# Mutating an antibody Fv against a DUF2158 protein

The target was a DUF2158 domain-containing protein from Asticcacaulis, possibly a single domain of it: MGFMIGDTVQLKSGGPSMTVNNVDLDDYVYCDWFDEHGDRHSDKFKGDLLQGAAPAQTAAEEPVPVATPSL

The starting design was an antibody Fv: VH: EVKLEESGGGLVQPGGSMKLSCVASRFDFRRTIFNWVRQSPEKGLEWVAQIYGGTQPTATHYAESVKGRFTISRDDSKSSVYLQMNNLRAEDTGIYYCTGNEFMNWGQGTLVTVSA VL: DIVMTQAAPSVPVTPGESVSISCRSSKSLVDNAGFTWLYWFLQRPGQSPQLLIYRASNRHSGVPDRFSGSGSGTAFTLRISRVEAEDVGVYYCMQSQKLPFTFGAGTKLELK

Modelled complex:
Amino acid sequence: MGFMIGDTVQLKSGGPSMTVNNVDLDDYVYCDWFDEHGDRHSDKFKGDLLQGAAPAQTAAEEPVPVATPSL
Amino acid sequence: EVKLEESGGGLVQPGGSMKLSCVASRFDFRRTIFNWVRQSPEKGLEWVAQIYGGTQPTATHYAESVKGRFTISRDDSKSSVYLQMNNLRAEDTGIYYCTGNEFMNWGQGTLVTVSA
Amino acid sequence: DIVMTQAAPSVPVTPGESVSISCRSSKSLVDNAGFTWLYWFLQRPGQSPQLLIYRASNRHSGVPDRFSGSGSGTAFTLRISRVEAEDVGVYYCMQSQKLPFTFGAGTKLELK
Repeated sequence: MGFMIGDTVQLKSGGPSMTVNNVDLDDYVYCDWFDEHGDRHSDKFKGDLLQGAAPAQTAAEEPVPVATPSL
Repeated sequence: EVKLEESGGGLVQPGGSMKLSCVASRFDFRRTIFNWVRQSPEKGLEWVAQIYGGTQPTATHYAESVKGRFTISRDDSKSSVYLQMNNLRAEDTGIYYCTGNEFMNWGQGTLVTVSA
Repeated sequence: DIVMTQAAPSVPVTPGESVSISCRSSKSLVDNAGFTWLYWFLQRPGQSPQLLIYRASNRHSGVPDRFSGSGSGTAFTLRISRVEAEDVGVYYCMQSQKLPFTFGAGTKLELK
């Protein structure tokens, strides 16, 4: 897969938008992203598990409080 | 050398609106994540918003103090990042910086003054 | 929100001396893979911030080797050896481990 540093990617199975921060010789793609609580995570994935990010919400938090009508 | 240049600041009344622009040159713009950071004497440096690269619309994140009032956007064809600011308050006064490449590059800043 | 604390608002220095600037975070800045998301910036008078150190200890391209960052978890130090006149300004730490990103209040390096 032809991912480059700076690409925004997502697992083919779904999940958050991630930034590619390195690609090694074994076709591992190193990514970082923010989870639903706003915490940063890093991991690596085989390129075949990734796709370019679809339009998705990756905001640190939903803007609504716990008791919001959008439940 | 990469370059960021902000524009669009000025004086505005509380409740008003303003749109800031940031023109990027010599960036790999489509892949670059951009952030807006503001600075005031009262609050110091304060992160405001972030926009991811990739196929639009991309992921965005906002500081709680600006959610619902500010919208970050980008136009890849113009190598530009924008910050639409609505319902402005006195506490939004400050110098607004556009920054990219994991905070490696900063523009010169544009001053926003919210005053009656 | 993660609070970033720079306890010293200013540090006086004589050119040629070495100084250390401290920063503490209210929570660990280490992610699941062991990366520490701590940055140091210098803002010279009348200028925008410029990056010095990323991920706690990595010097940004073009930053002199007399600048070094250290620390992990919640306590961090920026060391400046052989301070030069152009190092005068305000030094800020920032974290990007957790949204929202947050900055310290700054430590002003002053010539005495």

Residues are numbered sequentially along each chain, without an antibody numbering scheme. All structures and outcomes described here are computed predictions, and none was measured.

The site lay mainly on the target's strands. In the starting model, the heavy chain met Met4, Gly6 to Thr8, and Thr19, while the light chain covered Phe34 and the stretch from His37 to Ser42. Each variant was compared with the parent sequence, meaning the best design up to that point.

## Light-chain Trp37 to Val

Replacing light-chain Trp37 with Val made predicted binding much weaker. The indole, in CDR-L1, had rested against target Arg40, and the variant could not be placed reliably. A small branched side chain probably cannot replace the broad aromatic face that suits an arginine.

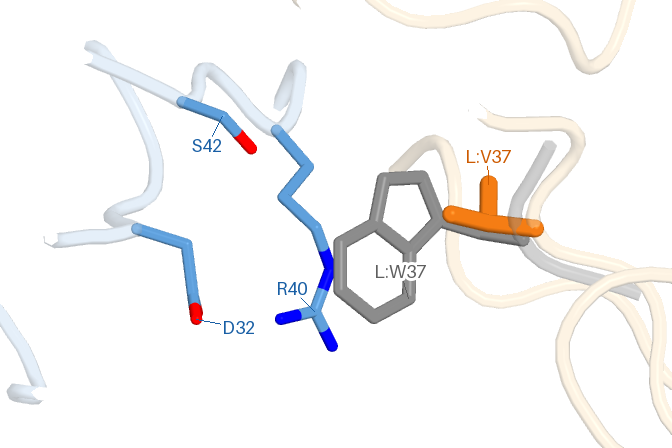
Light-chain Trp37 to Val, overlaid on the parent pose near target Asp32, Arg40 and Ser42, with the old side chain gray, the new one orange and target residues blue. Only one of the repeated predictions is pictured each time, with dashes for its possible hydrogen bonds; some don't hold up in repeat predictions, and the text doesn't count them.

## Light-chain Gln97 to Tyr

The variant with Tyr for light-chain Gln97 ranked lower. This CDR-L3 glutamine had hydrogen-bonded to the backbone of target Arg40, including a main-chain pairing. No dependable pose emerged, but a bulky ring may fit poorly where the two backbones meet.

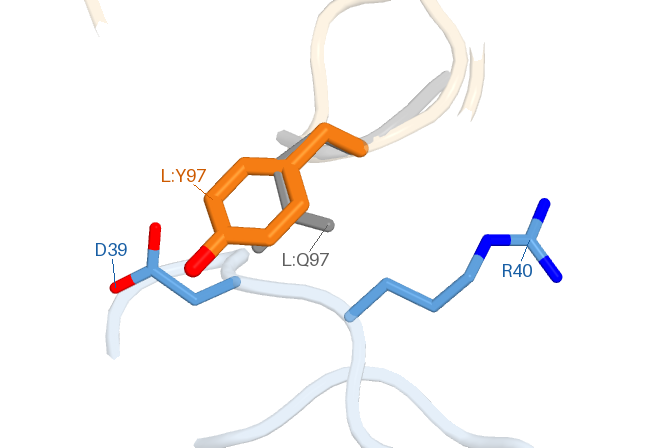
Light-chain Gln97 to Tyr, overlaid on the parent pose beside target Asp39 and Arg40.

## Heavy-chain Arg31 to Phe and light-chain Tyr39 to Ala

Changing heavy-chain Arg31 to Phe together with light-chain Tyr39 to Ala weakened predicted binding and left the docking uncertain. Arg31, in CDR-H1, had lain against target Met4 and Gly6 and formed a salt bridge with Asp7, which Phe cannot make. Tyr39 had only grazed target Arg40, but might have supported neighboring loops, so either mutation could be responsible.

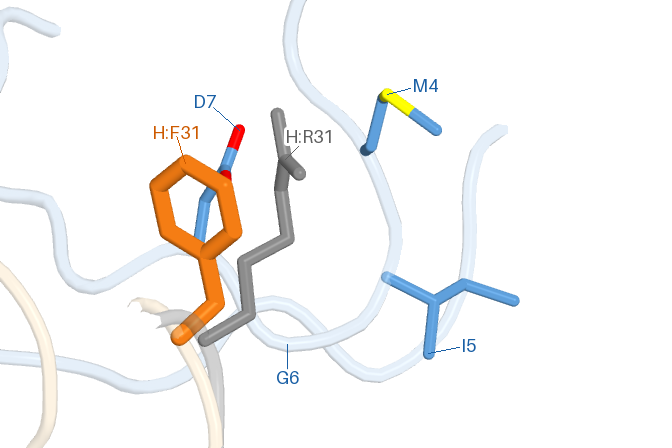
Heavy-chain Arg31 to Phe, overlaid on the parent pose near target Met4, Ile5, Gly6 and Asp7.

## Light-chain Asp31 to Glu and Tyr39 to Val

Light-chain Asp31 to Glu, paired with Tyr39 to Val, ranked lower and gave no reliable complex. Asp31, in CDR-L1, had hydrogen-bonded to target Ser42, and an extra methylene could misplace the carboxylate. However, this variant and the previous one both removed Tyr39, which may have mattered more than its slight contact suggested.

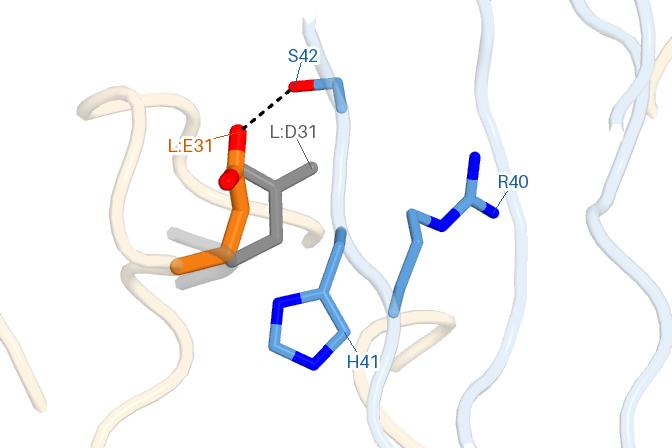
Light-chain Asp31 to Glu, with target Arg40, His41 and Ser42.

## Light-chain Gln97 to Lys and Phe101 to Pro

With light-chain Gln97 changed to Lys and Phe101 to Pro, predicted binding was about the same. Lys97 kept the main-chain bond to target Arg40 and added a salt bridge to Asp39, while Pro101 gave up the phenyl ring's contact with target Phe34.

The pose also moved. Heavy-chain Arg31 left target Met4 and Gly6 and hydrogen-bonded to Thr8, heavy-chain Ile33 lost target Thr19, and heavy-chain Glu102 gained a salt bridge to target Arg40. Gains and losses may have cancelled, and the starting design remained the parent sequence.

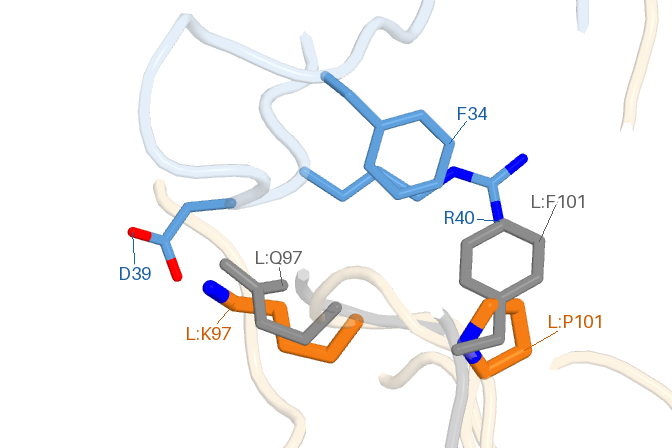
Light-chain Gln97 to Lys and Phe101 to Pro, with target Phe34, Asp39 and Arg40.

## Light-chain Asn32 to Asp and Gln97 to Glu

Predicted binding was weaker with light-chain Asn32 to Asp and Gln97 to Glu. Asn32 had contacted target His41 and hydrogen-bonded to the Ser42 backbone, while Gln97 had bonded to the Arg40 backbone. Both mutations replace an amide with an acid that cannot normally donate a hydrogen bond, and Glu97 might also repel target Asp39. With the pose unresolved and both changed at once, the cause stayed open.

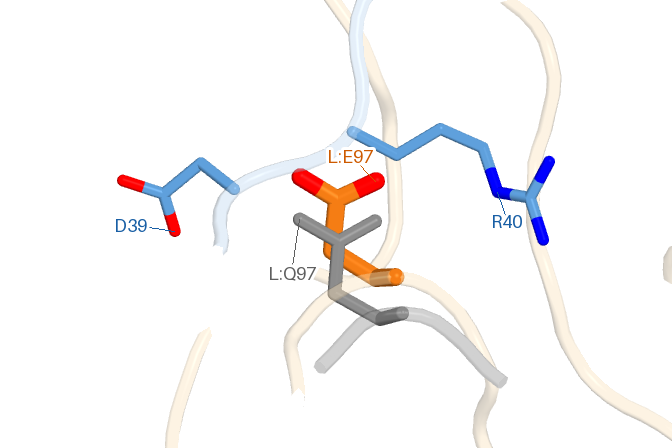
Light-chain Gln97 to Glu, with target Asp39 and Arg40.

## Heavy-chain Tyr52 to Trp and Thr55 to Ser

Heavy-chain Tyr52 to Trp with Thr55 to Ser, both in CDR-H2, gave stronger predicted binding. Tyr52 had only brushed target Thr8, Ser17, Met18, Thr19 and Phe34. In a shifted pose, Trp52 settled against all of these and Trp33. Ser55 lightly touched target Ala53, whereas Thr55 had made no lasting contact.

The larger ring filling a loosely occupied patch is a plausible explanation, though neither mutation was tried alone. This variant became the parent sequence.

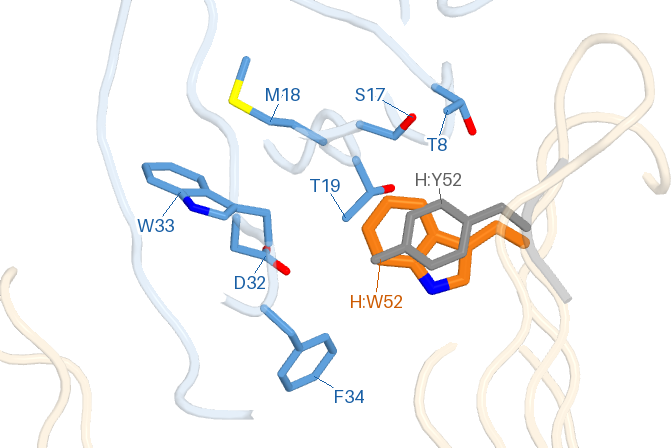
Heavy-chain Tyr52 to Trp, with target Thr8, Ser17 to Thr19, and Asp32 to Phe34.

## Light-chain Ser96 to Tyr and Leu99 to Thr

The combination of light-chain Ser96 to Tyr and Leu99 to Thr ranked far lower, with no trustworthy pose. In CDR-L3, Ser96 had hydrogen-bonded to target Arg40, and Leu99 had covered Phe34 and Gly38 while pairing with the Gly38 backbone. Tyr may have crowded the arginine, and Thr offers less hydrophobic surface than Leu. Either could have contributed.

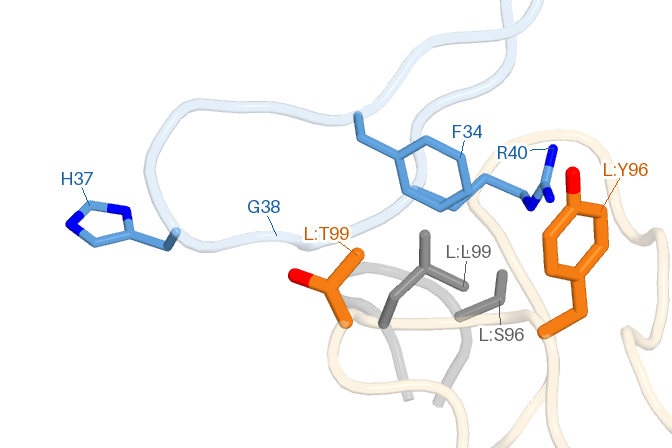
Light-chain Leu99 to Thr and Ser96 to Tyr, with target Phe34, His37, Gly38 and Arg40.

## Light-chain Phe101 to Tyr

Mutating light-chain Phe101 to Tyr weakened predicted binding sharply. The phenyl ring had sat against target Phe34, and the variant had no well-defined docking. The added hydroxyl may have lacked room or a hydrogen-bond partner.

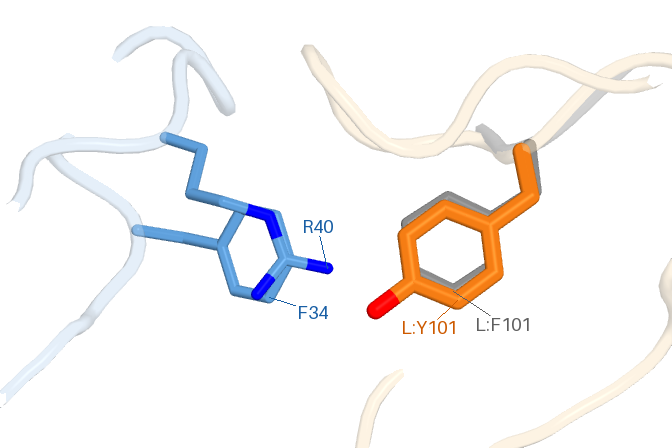
Light-chain Phe101 to Tyr, overlaid on the parent pose near target Phe34 and Arg40.

## Light-chain Phe101 to Leu

Leu in place of light-chain Phe101 ranked far lower and likewise left the pose uncertain. Leu is hydrophobic but lacks the flat ring that met target Phe34, suggesting that shape mattered in this arrangement. Pro had been tolerated here earlier, but alongside Lys97, in a different parent sequence and with a shifted pose.

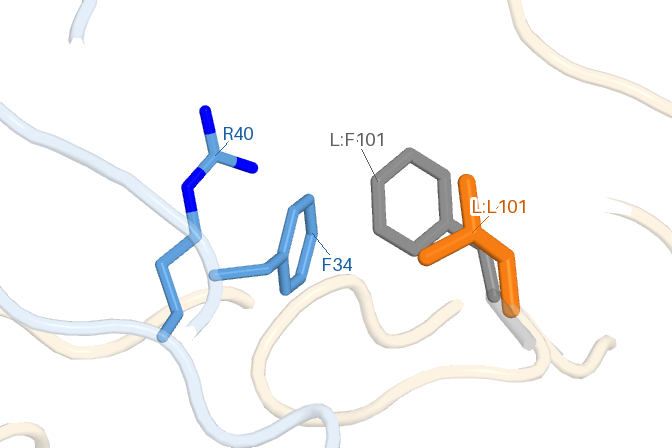
Light-chain Phe101 to Leu, with target Phe34 and Arg40.

## Light-chain Ala33 to Gly

Predicted binding grew stronger when light-chain Ala33 became Gly. The CDR-L1 alanine had pressed against target Ser42, which the glycine hardly reached. Elsewhere, light-chain Asp31 gained contact with target His41, heavy-chain Ser55 met target Pro55, and heavy-chain Glu102 formed a salt bridge with target Arg40. Losing the methyl, or gaining backbone freedom, may have let the Fv seat better. The mutation was carried forward.

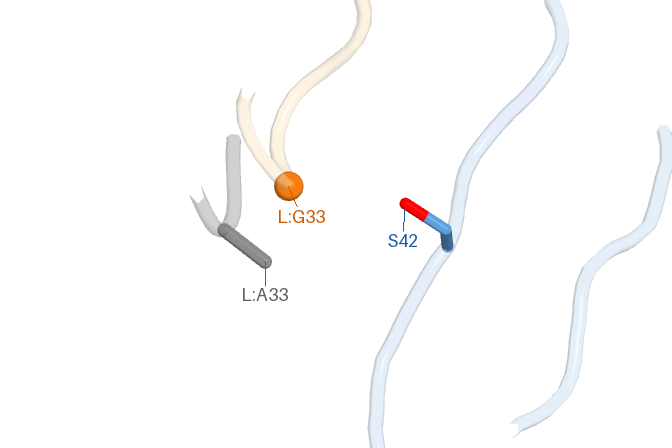
Light-chain Ala33 to Gly, beside target Ser42.

## Light-chain Phe35 to Glu and Leu99 to Phe

The variant carrying light-chain Phe35 to Glu and Leu99 to Phe ranked higher and became the parent sequence. Glu35 only skimmed target Ser42, against which Phe35 had rested. Phe99 kept the leucine's contacts with target Phe34 and Gly38, including the backbone hydrogen bond. An aromatic partner may suit target Phe34, but the contacts do not explain the gain or show which mutation produced it.

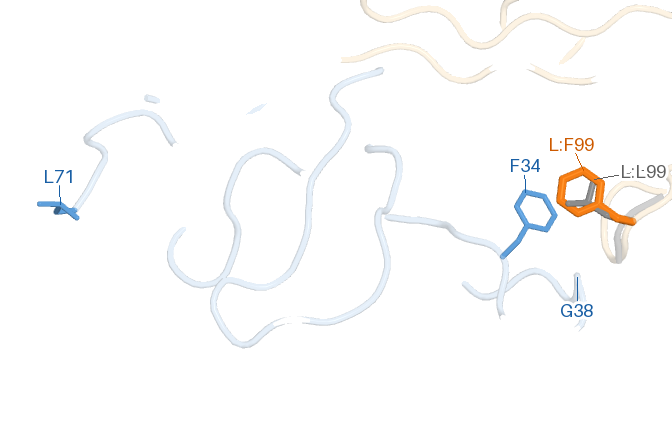
Light-chain Leu99 to Phe, with target Phe34, Gly38 and Leu71.

## Heavy-chain Pro57 to Val and light-chain Ser96 to Arg

Together, heavy-chain Pro57 to Val and light-chain Ser96 to Arg made predicted binding much weaker, and no reliable pose remained. Pro57 had made a main-chain hydrogen bond with target Ala56, and its ring may have held CDR-H2 in shape. Arg96 would bring bulk and like charge toward target Arg40, the serine's partner. Both variants that enlarged Ser96 fell steeply, though each carried another mutation.

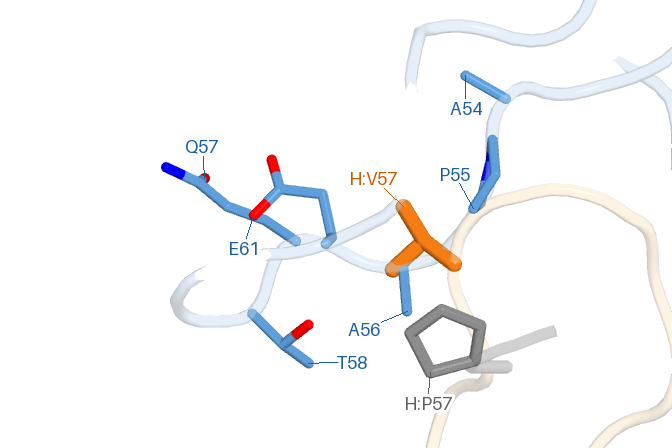
Heavy-chain Pro57 to Val, overlaid on the parent pose near target Ala54 to Thr58 and Glu61.

## Heavy-chain Ser55 to Ala

Heavy-chain Ser55 to Ala left predicted binding essentially unchanged. The serine's contact with target Pro55 disappeared, suggesting that it had contributed little. The parent sequence kept Ser55.

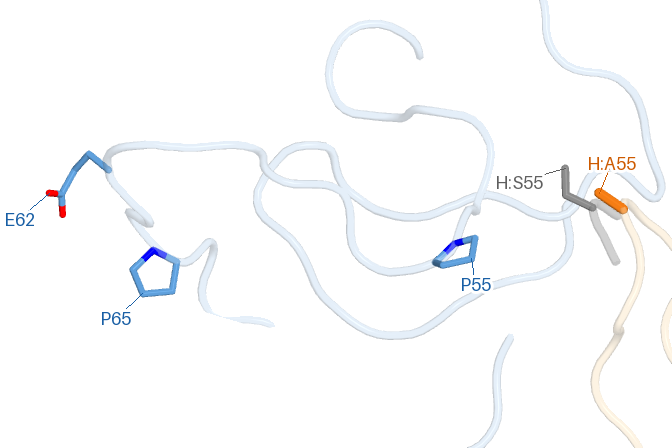
Heavy-chain Ser55 to Ala, with target Pro55, Glu62 and Pro65.

## Heavy-chain Gly53 to Arg and Gly54 to Tyr

Replacing heavy-chain Gly53 with Arg and Gly54 with Tyr gave a variant that ranked far lower. Gly53 had hydrogen-bonded through its backbone to target Thr8, with Gly54 just brushing that residue. Arg53 instead lay against and hydrogen-bonded to target Gly6 and Thr19, while Tyr54 grazed target Pro55.

The pose shifted, pulling heavy-chain Arg31 off target Met4 and Gly6, and heavy-chain Ile33 off target Thr19. The added bulk probably prevented the close approach that the glycines had allowed.

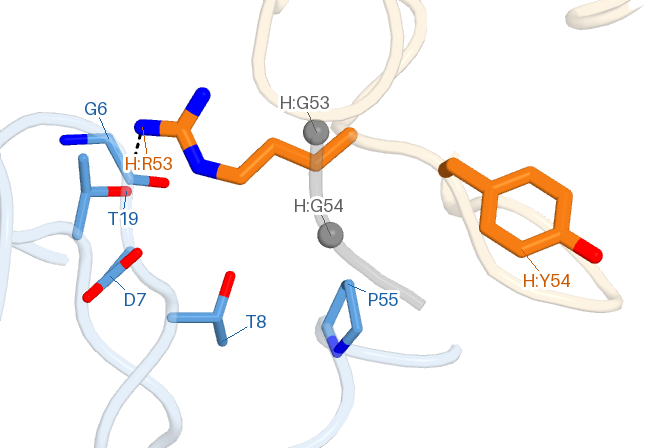
Heavy-chain Gly53 to Arg and Gly54 to Tyr, with target Gly6, Asp7, Thr8, Thr19 and Pro55.

## Heavy-chain Ile33 to Leu

Predicted binding was weaker with Leu for heavy-chain Ile33. The isoleucine had rested on target Thr19, whereas Leu made no stable contact, and in the altered pose heavy-chain Trp52 lost Thr19 too. The two side chains are isomers, so the position of the branch probably mattered.

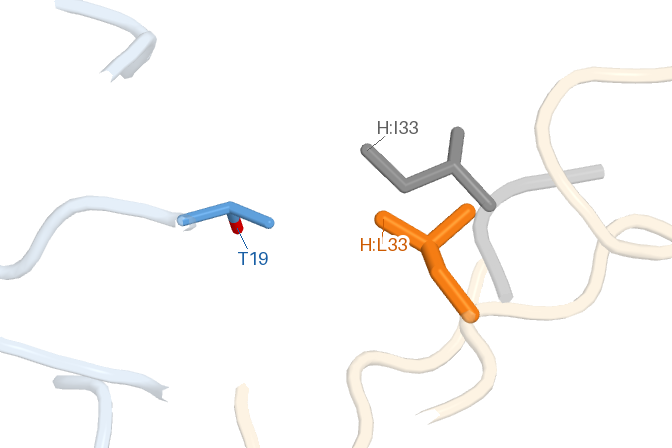
Heavy-chain Ile33 to Leu, beside target Thr19.

## The final design and what the target wants

The best design carried heavy-chain Tyr52 to Trp and Thr55 to Ser, with light-chain Ala33 to Gly, Phe35 to Glu and Leu99 to Phe. It ranked far higher than the start, and its interface was predicted with moderate confidence.

Its sequence was: VH: EVKLEESGGGLVQPGGSMKLSCVASRFDFRRTIFNWVRQSPEKGLEWVAQIWGGSQPTATHYAESVKGRFTISRDDSKSSVYLQMNNLRAEDTGIYYCTGNEFMNWGQGTLVTVSA VL: DIVMTQAAPSVPVTPGESVSISCRSSKSLVDNGGETWLYWFLQRPGQSPQLLIYRASNRHSGVPDRFSGSGSGTAFTLRISRVEAEDVGVYYCMQSQKFPFTFGAGTKLELK

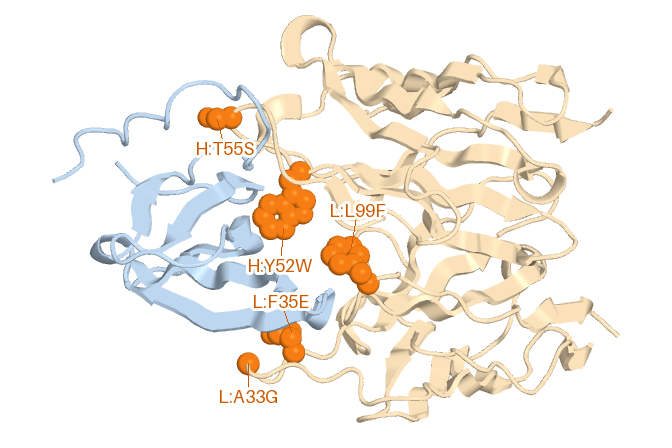
The whole final complex, with the target pale blue, the binder pale orange and side chains that differ from the start as orange spheres.

The predictions favor a binder that surrounds target Arg40 with an aromatic face at light-chain Trp37, a small hydrogen-bonding residue at light-chain Ser96 and an acid at heavy-chain Glu102. Light-chain Gln97 and Phe99 pair with the nearby target backbone, and light-chain Lys98 complements target Asp39. Target Phe34 appears to prefer rings, supplied by light-chain Phe99 and Phe101 and heavy-chain Trp52, which also covers target Thr8 and Ser17 to Thr19.

At target His41 and Ser42, the models favor short polar side chains at light-chain 31 and 32, followed by Gly33. In the heavy chain they favor positively charged Arg31 for target Asp7, β-branched Ile33 for target Thr19, and glycines at 53 and 54 beside target Thr8.

The predictions argue against shrinking light-chain Trp37, placing Tyr at light-chain 97, or swapping light-chain Phe101 or heavy-chain Ile33 for the seemingly conservative residues tried. On the less direct evidence of paired mutations, they also discourage bulk at light-chain 96 or heavy-chain 53 and 54, acids at light-chain 32 and 97, and removal of light-chain Tyr39.